The target was general stress protein GSP18 from Bacilli, possibly a single domain of it, with the sequence MTIDKGIDDVQASDFDALFIPGGFSPDQLRADDRFVNFVDYFIENDKPLLAICHGPQLLIQTNKLKGRTVTGFTSIRPDLKNAGATVKDEEVVVDRNIVTSRTPDDLPAFDRESLKLLQS

The binder was a nanobody of 116 residues, which began as EVQLVESGGGQVETGGSLRLSCQASGSKFSINLMAWFRQRPGKEREFVATISTGNGETTYGSSVKGRFTISRDNAKSTVYLQMNSLKPEDTAVYYCYAGTFVGFSWGQGTQVTVSS

The predicted pose of the binder on its target:
């Protein structure tokens, strides 16, 4: 996985936002503290965190979804709920710094809300 | 931050073909998701096709499946959209989309016009 090759070469503080698509095998990444700590930096500092499809699965490992409202791919929604999140079946869900969506079909809505959050 | 440049748009007759290209640059991380969207006149942007990294898995919007093919040339950091059997309803601005672990970008768009 190409993202594994980059993680040791960067610091989370170097980036304004994080994007987690499903193509990174989030279930495998959430077992790797390097990636969990990278994601946790964005949650802890209220920095934009944008996750789609299976991507929201990585957030579970941070233990910081209690009280958050999110969505994700159908198969991980029960996991998000069990992690303490309110889960909605909507094309995009925004909870302060966290923007989540379900499938590639949702990318236009995902991008629209993500750009509002980034204020670029 | 990923920079995207689309090309290959133009005018074509019904039943014709066009090949769109989108070249990506400027990313420190590998691009993990490349996609094409389009915006038809008076409508919202809609999904056309996507290709994932790794195994090259592709997914298509229902209105283009069987007619459009997405492909990637990793050496050139370029994704293509081969559009065959074009119809007037395919007239739209076509946008490239790319995502990495640390961001996403849309291209500026390229116009495709399919005449009767």
């Amino acid at each position: 996985m190409t993202i594994d090759k980059g993680i040791d070469d960067v610091q989370a503080s170097d980036f304004d936002a994080l994007f987690i698509p499903g193509g990174f095998s989030p279930d495998q990444l959430r077992a790797d503290d390097r990636f969990v700590n990278f994601v946790d930096y964005f949650i802890e500092n209220d920095k934009p965190l944008l996750a789609i499809c299976h991507g929201p699965q990585l957030l579970i490992q941070t233990n910081k979804l209690k009280g958050r409202t999110v969505t994700g791919f159908t198969s991980i929604r029960p996991d998000l709920k069990n992690a303490g999140a309110t889960v909605k079946d909507e094309e995009v869900v925004v909870d302060r710094n966290i923007v989540t969506s379900r499938t590639p079909d949702d990318l236009p809505a995902f991008d629209r809300e993500s750009l509002k959050l980034l204020q670029s | 931050e990923v920079q995207l440049v689309e090309s290959g748009g133009g005018q074509v007759e019904t039943g014709g073909s066009l090949r769109l290209s989108c070249q990506a640059s400027g990313s420190k991380f590998s691009i993990n998701l490349m996609a094409w969207f389009r915006q038809r006149p008076g409508k919202e942007r809609e999904f056309v096709a996507t290709i994932s990294t790794g195994n090259g898995e592709t997914t298509y919007g229902s209105s283009v499946k069987g007619r459009f093919t997405i492909s990637r040339d990793n050496a050139k950091s370029t994704v293509y959209l081969q559009m065959n059997s074009l119809k007037p309803e395919d007239t739209a601005v076509y946008y490239c989309y790319a995502g990495t672990f640390v961001g996403f970008s849309w291209g500026q768009g390229t116009q495709v016009t399919v005449s009767s």

The site on the target was largely nonpolar. Its strand residues were L18 and F19, and its loops supplied M1, F15, A17, P21, G22 and G23. Helices contributed I3, F24, S25 and F38, along with P104, D105, L107, P108, F110, D111 and L115. Residues are numbered sequentially along each chain, without an antibody numbering scheme. All structures and changes in binding described here came from computation, not experiment. The starting nanobody, which served as the first working design, could not be placed on the target with confidence.

The first variant combined N32P in CDR1 with G103V and F104G in CDR3, and predicted affinity fell. Neither it nor its parent had a reliable pose, so contacts could not explain the loss. Proline restricts a backbone, and moving a glycine changes where a loop can bend, but no single mutation could be blamed. The variant was set aside.

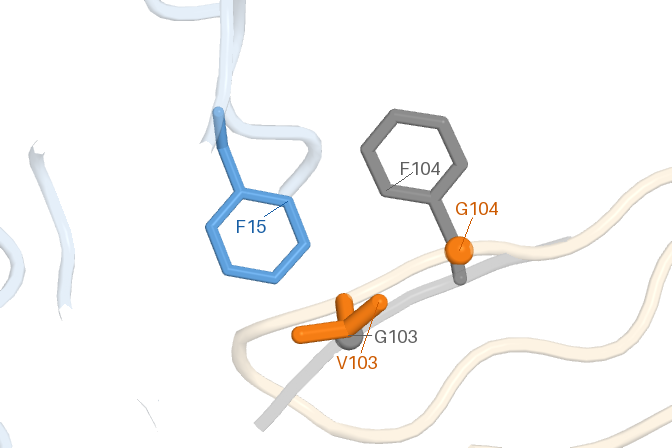
The nanobody's G103V and F104G near target F15, with the old binder laid onto the new pose; in the close-ups, old side chains are gray, new ones orange and target residues blue. Only one of the repeated predictions is pictured each time, with dashes for its possible hydrogen bonds; the text follows the consensus of the predictions, so the two can differ.

Y97W, at the base of CDR3, left predicted affinity about the same. It replaced one aromatic side chain with a larger one, and the placement of the nanobody remained uncertain. With no dependable contacts to compare, the result said little about what this position preferred. Tyrosine was retained.

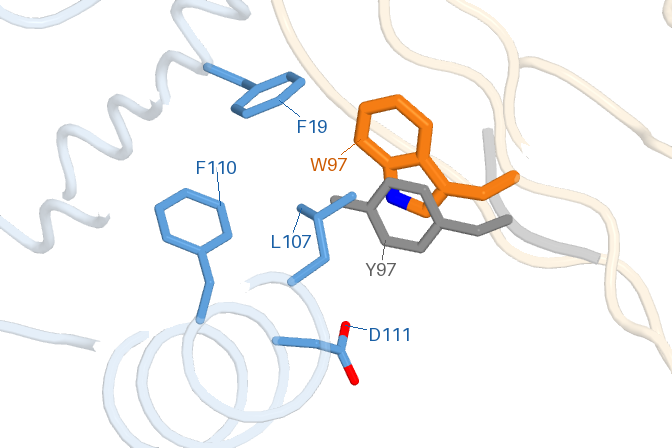
Y97W with target F19, L107, F110 and D111.

With F29Y and L33M together in CDR1, the modelled interface improved. The nanobody now had a credible pose, in which its Y29 rested against target F15 and its M33 grazed target P21 and L107. Tyrosine keeps the ring of phenylalanine while adding a hydroxyl, and methionine is a more flexible nonpolar residue than leucine. Either might have helped the loop settle, but their contributions were not separated. Both entered the working design.

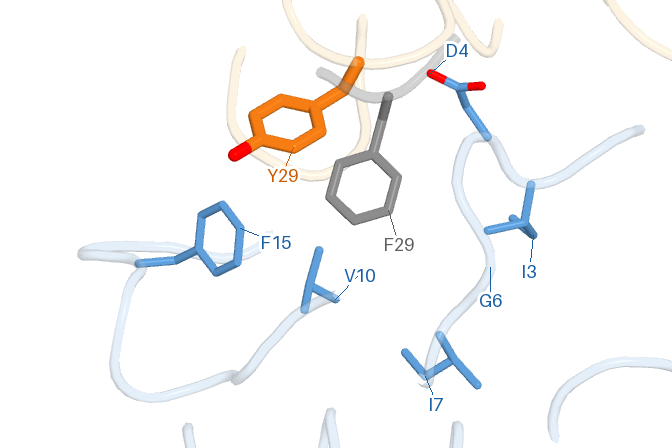
F29Y with target I3, D4, I7, V10 and F15.

F104T in CDR3 was expected to reduce affinity. The nanobody's F104 had lain against target D111, S114 and L115, and with threonine in its place the pose became uncertain. A short, partly polar side chain probably could not cover the helical surface reached by the phenyl ring. Phenylalanine stayed.

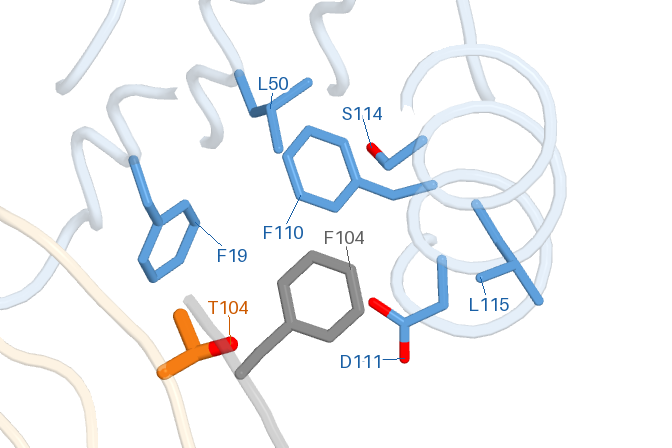
F104T with target F19, F110, D111, S114 and L115.

When the neighboring mutation G103V was made alone, predicted affinity decreased. The nanobody's glycine had made only glancing contact with target F19, yet the valine variant had no well-defined pose. Valine branches close to the backbone, so it may have crowded the interface or hindered a bend in CDR3. It was not kept.

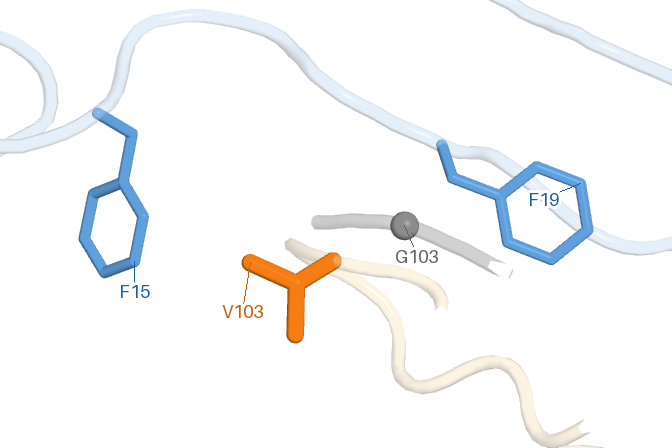
G103V with target F15 and F19.

Two tyrosines were then introduced, N32Y in CDR1 and F104Y in CDR3, and the modelled interface deteriorated sharply. The nanobody's N32 had only brushed target P21, while its F104 had covered D111, S114 and L115. Afterward, no binding position could be assigned reliably. A bulky ring at position 32 might have been hard to accommodate, as might a hydroxyl at the tip of residue 104, but the pair could not distinguish these explanations. Both were discarded.

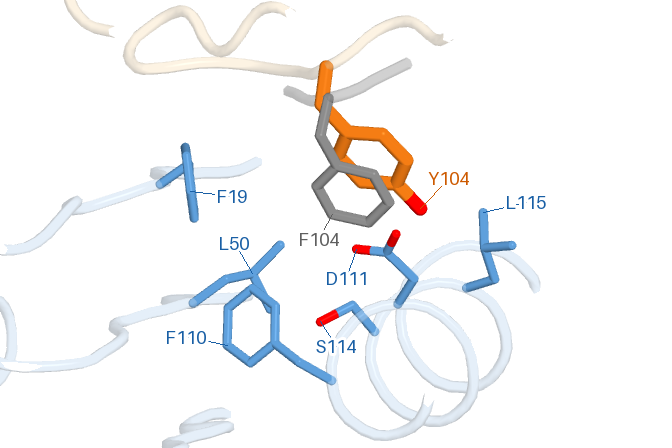
F104Y with target F19, F110, D111, S114 and L115.

G103S made no appreciable difference to predicted affinity. Serine preserved the light touch that the nanobody's glycine had made on target F19. Set beside the valine result, this suggested that the position could accept a small side chain more readily than a larger, branched one. Serine offered no advantage, and the working design kept glycine.

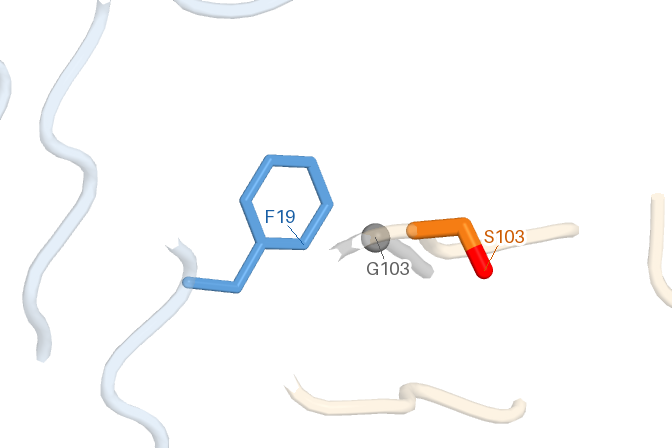
G103S with target F19.

Predicted affinity fell with G99R in CDR3. The nanobody's G99 had sat at the edge of contact with target F19, and the arginine variant lost its defined pose. Burying a guanidinium group is costly unless polar partners replace the surrounding water, and the aromatic surface here probably offered too little compensation. The mutation was dropped.

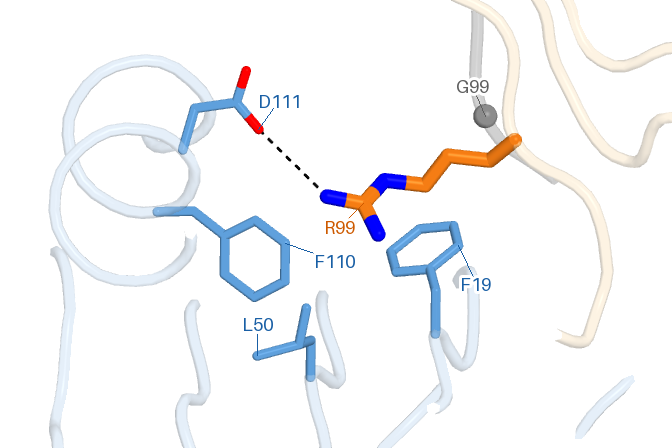
G99R with target F19, L50, F110 and D111.

F104V was expected to reduce affinity substantially. The contacts of the nanobody's phenylalanine with target D111, S114 and L115 gave way to an unresolved pose. Since valine is nonpolar and fared poorly, as threonine had, hydrophobicity alone was evidently insufficient. The position seemed to need the reach or flat shape of the ring, and F104 was again retained.

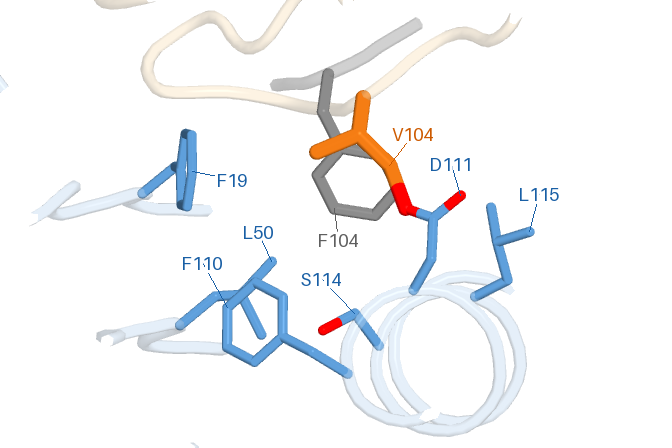
F104V with target F19, F110, D111, S114 and L115.

The next variant paired E57Y in CDR2 with V102L in CDR3, and its predicted affinity decreased. In the working design, the nanobody's E57 had skimmed target F24 and its V102 had nestled against target F15. The variant could not be positioned with confidence. Both replacements added bulk and one removed a charge, leaving the cause of the loss open. Neither was carried forward.

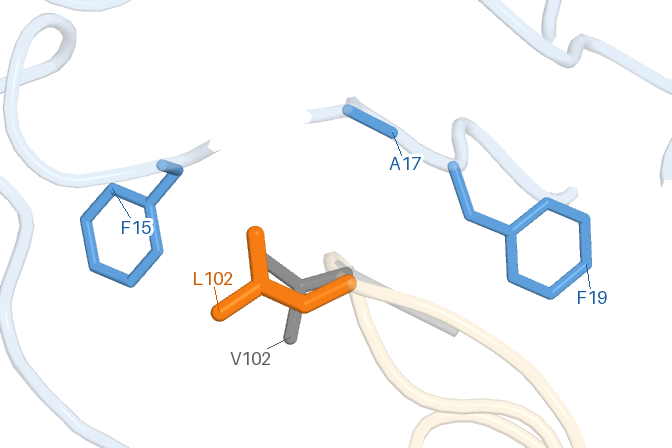
V102L with target F15, A17 and F19.

After Y29L in CDR1, the modelled interface deteriorated. The nanobody's tyrosine had leaned on target F15, whereas leucine left the pose in doubt. An aromatic ring presumably offered a better packing surface for that phenylalanine than a branched aliphatic chain did. Tyrosine was kept, although the comparison did not establish whether its hydroxyl mattered.

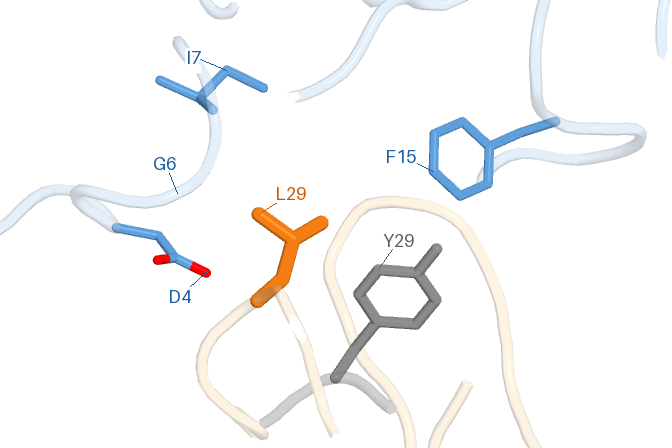
Y29L with target D4, G6, I7 and F15.

Y97N brought a large fall in predicted affinity. The nanobody's Y97 had served two purposes, lying against target L107 and D111 and forming a hydrogen bond to D111. With asparagine, there was no longer a trustworthy pose. Asparagine can donate hydrogen bonds, but it probably lacked both the length to reach the aspartate and the nonpolar surface to cover the leucine. Y97 remained in the working design.

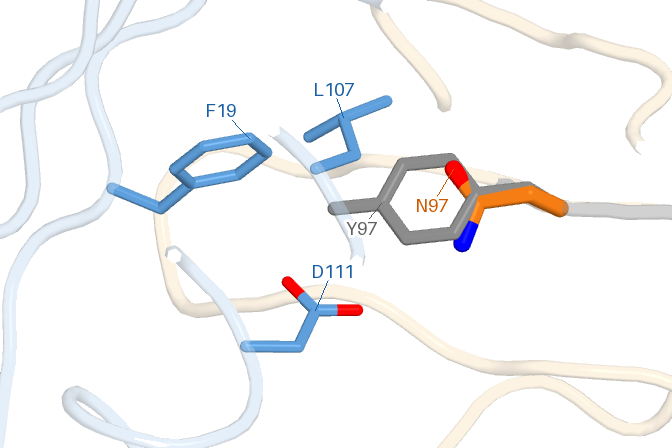
Y97N with target F19, L107 and D111, the variant laid onto the earlier design's pose.

With T53F in CDR2 and both F101M and F104K in CDR3, predicted affinity decreased steeply. The nanobody's T53 had made no consistent contact with the target. Its F101, however, had pressed against target F15 and L18 while sharing a backbone-to-backbone hydrogen bond with F19, and its F104 had covered D111, S114 and L115. The variant had no dependable pose. Removing both CDR3 rings plausibly undermined the loop's packing, in keeping with the other results at position 104, though the individual effects were unknown. All three mutations were rejected.

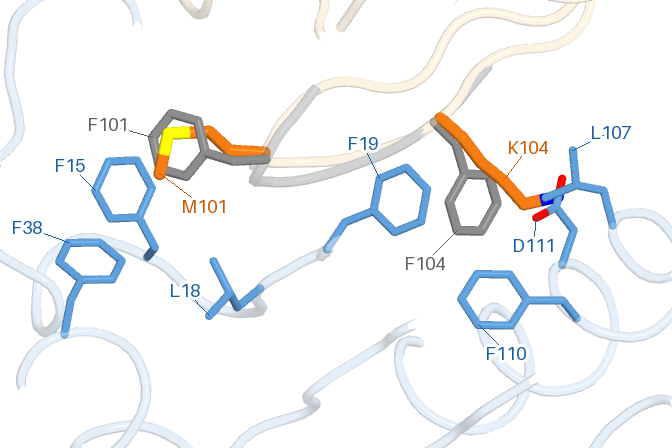
F101M and F104K with target F15, L18, F19, F38 and D111, the variant laid onto the earlier design's pose.

Predicted affinity was essentially unchanged by S30E in CDR1. The nanobody's serine had contacted target D4 and formed a hydrogen bond with it, whereas glutamate made only faint contact with target M1 and I3, perhaps turning away from the like charge of D4. Elsewhere, the nanobody's T50 gained contact with target P104. Either the changes offset one another or the hydrogen bond had contributed little. Serine was retained.

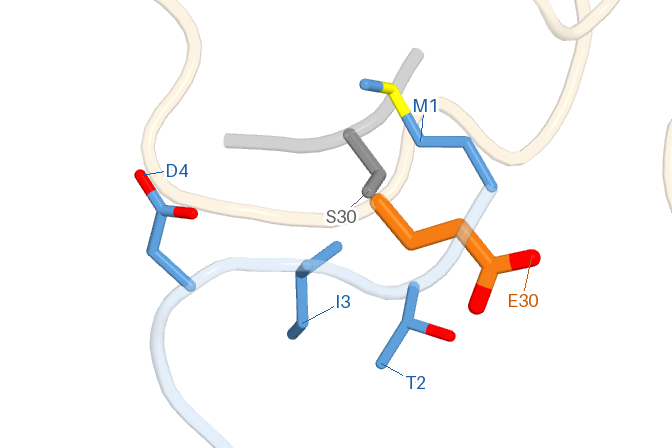
S30E with target M1, T2, I3 and D4.

G99M in CDR3 was expected to enhance affinity greatly. Where glycine had scarcely reached target F19, methionine packed against F19, P21 and F110. Nearby, the nanobody's F101 gained contact with target I3, and its F104 gained F19 while losing S114. Methionine probably filled a nonpolar space that glycine had left empty. Arginine is also long and flexible, so the contrast suggested that the space required an uncharged, hydrophobic occupant. M99 joined the working design.

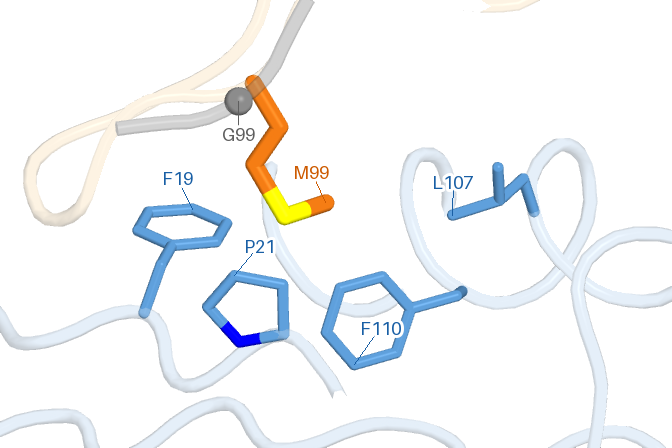
G99M with target F19, P21, L107 and F110.

Predicted affinity rose when N32L in CDR1 was combined with S52Y and G54I in CDR2. On the nanobody, N32 had by then been contacting target P21 and F24, and L32 kept only P21. Y52 lay across target G22 and G23, where serine had merely grazed G23. I54 reached target I3 and S25, whereas glycine had made no lasting contact. The nanobody's E57 also gained contact with target G23 and a hydrogen bond to the backbone of F24, while its F101 lost I3.

Leucine suits the nonpolar ring of a proline, and glycines expose a stretch of backbone on which a tyrosine can lie flat. Both were plausible sources of the gain, but this variant could not apportion credit among its mutations. All three were carried forward.

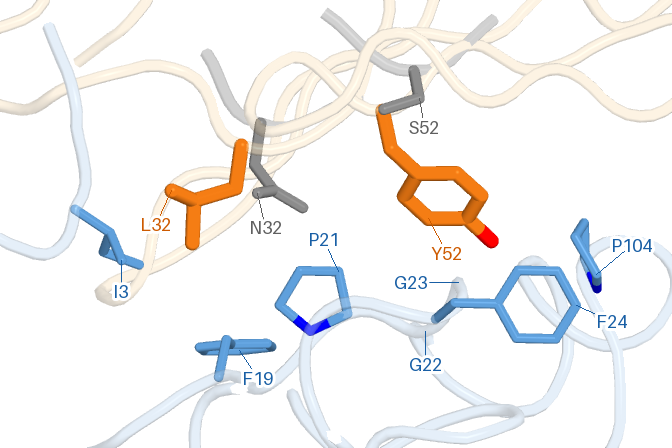
N32L and S52Y with target F19, P21, G22, G23 and F24.

Reverting one of them with I54G left predicted affinity about level. The nanobody's contacts from this position to target I3 and S25 disappeared, so they seemed to have added little. The preceding gain therefore probably came from N32L, S52Y or both. The reversion brought no benefit of its own, and the working design kept isoleucine.

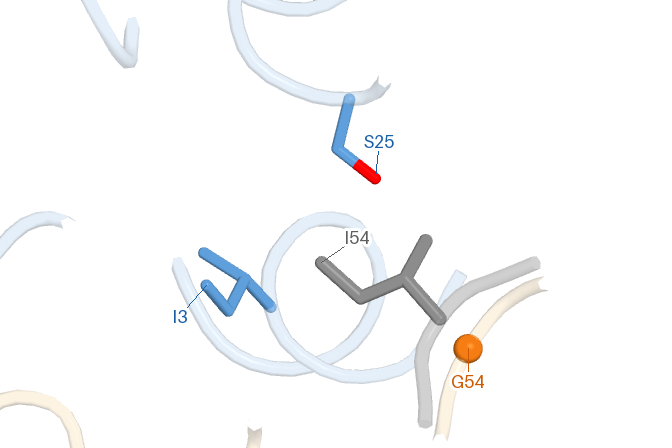
I54G with target I3 and S25.

The best design overall carried F29Y, N32L, L33M, S52Y, G54I and G99M. It had a confidently modelled interface and much higher predicted affinity than the starting nanobody. Its sequence was EVQLVESGGGQVETGGSLRLSCQASGSKYSILMMAWFRQRPGKEREFVATIYTINGETTYGSSVKGRFTISRDNAKSTVYLQMNSLKPEDTAVYYCYAMTFVGFSWGQGTQVTVSS

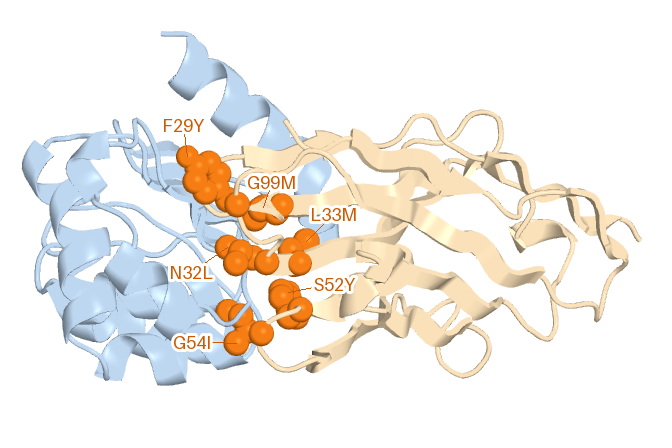
The whole final complex, with the target in pale blue, the nanobody in pale orange and the side chains that differ from the start as orange spheres.

The predictions favored a binder that covered this target's nonpolar surface with well-fitted side chains, chiefly from CDR3. The clearest preferences were for a flexible hydrophobic residue at nanobody position 99, where methionine met target F19, P21 and F110; tyrosine at 97, to cover L107 and hydrogen-bond to D111; and phenylalanine at 104, against F19, D111 and L115. An aromatic residue at position 29 was favored beside target F15, as was a small residue at 103. The nanobody's F101 and V102 also lay against target F15, with F101 reaching L18, F38 and the backbone of F19, although neither position was tested alone.

Around this core, the predictions supported the nanobody's L32 and M33 against target P21 and its Y52 over G22 and G23, each only as part of a combined change. Its E57 bonded to the backbone of target F24. The framework took part as well, with F37 on target L107 and P108, F47 on P104 and D105, and W106 hydrogen-bonded to D111, though these residues were never varied. Nanobody positions 30 and 54 tolerated the alternatives tried. The changes to avoid, according to the predictions, were a positive charge at 99, branched bulk at 103, and smaller, nonaromatic replacements for the rings at 29, 97 and 104.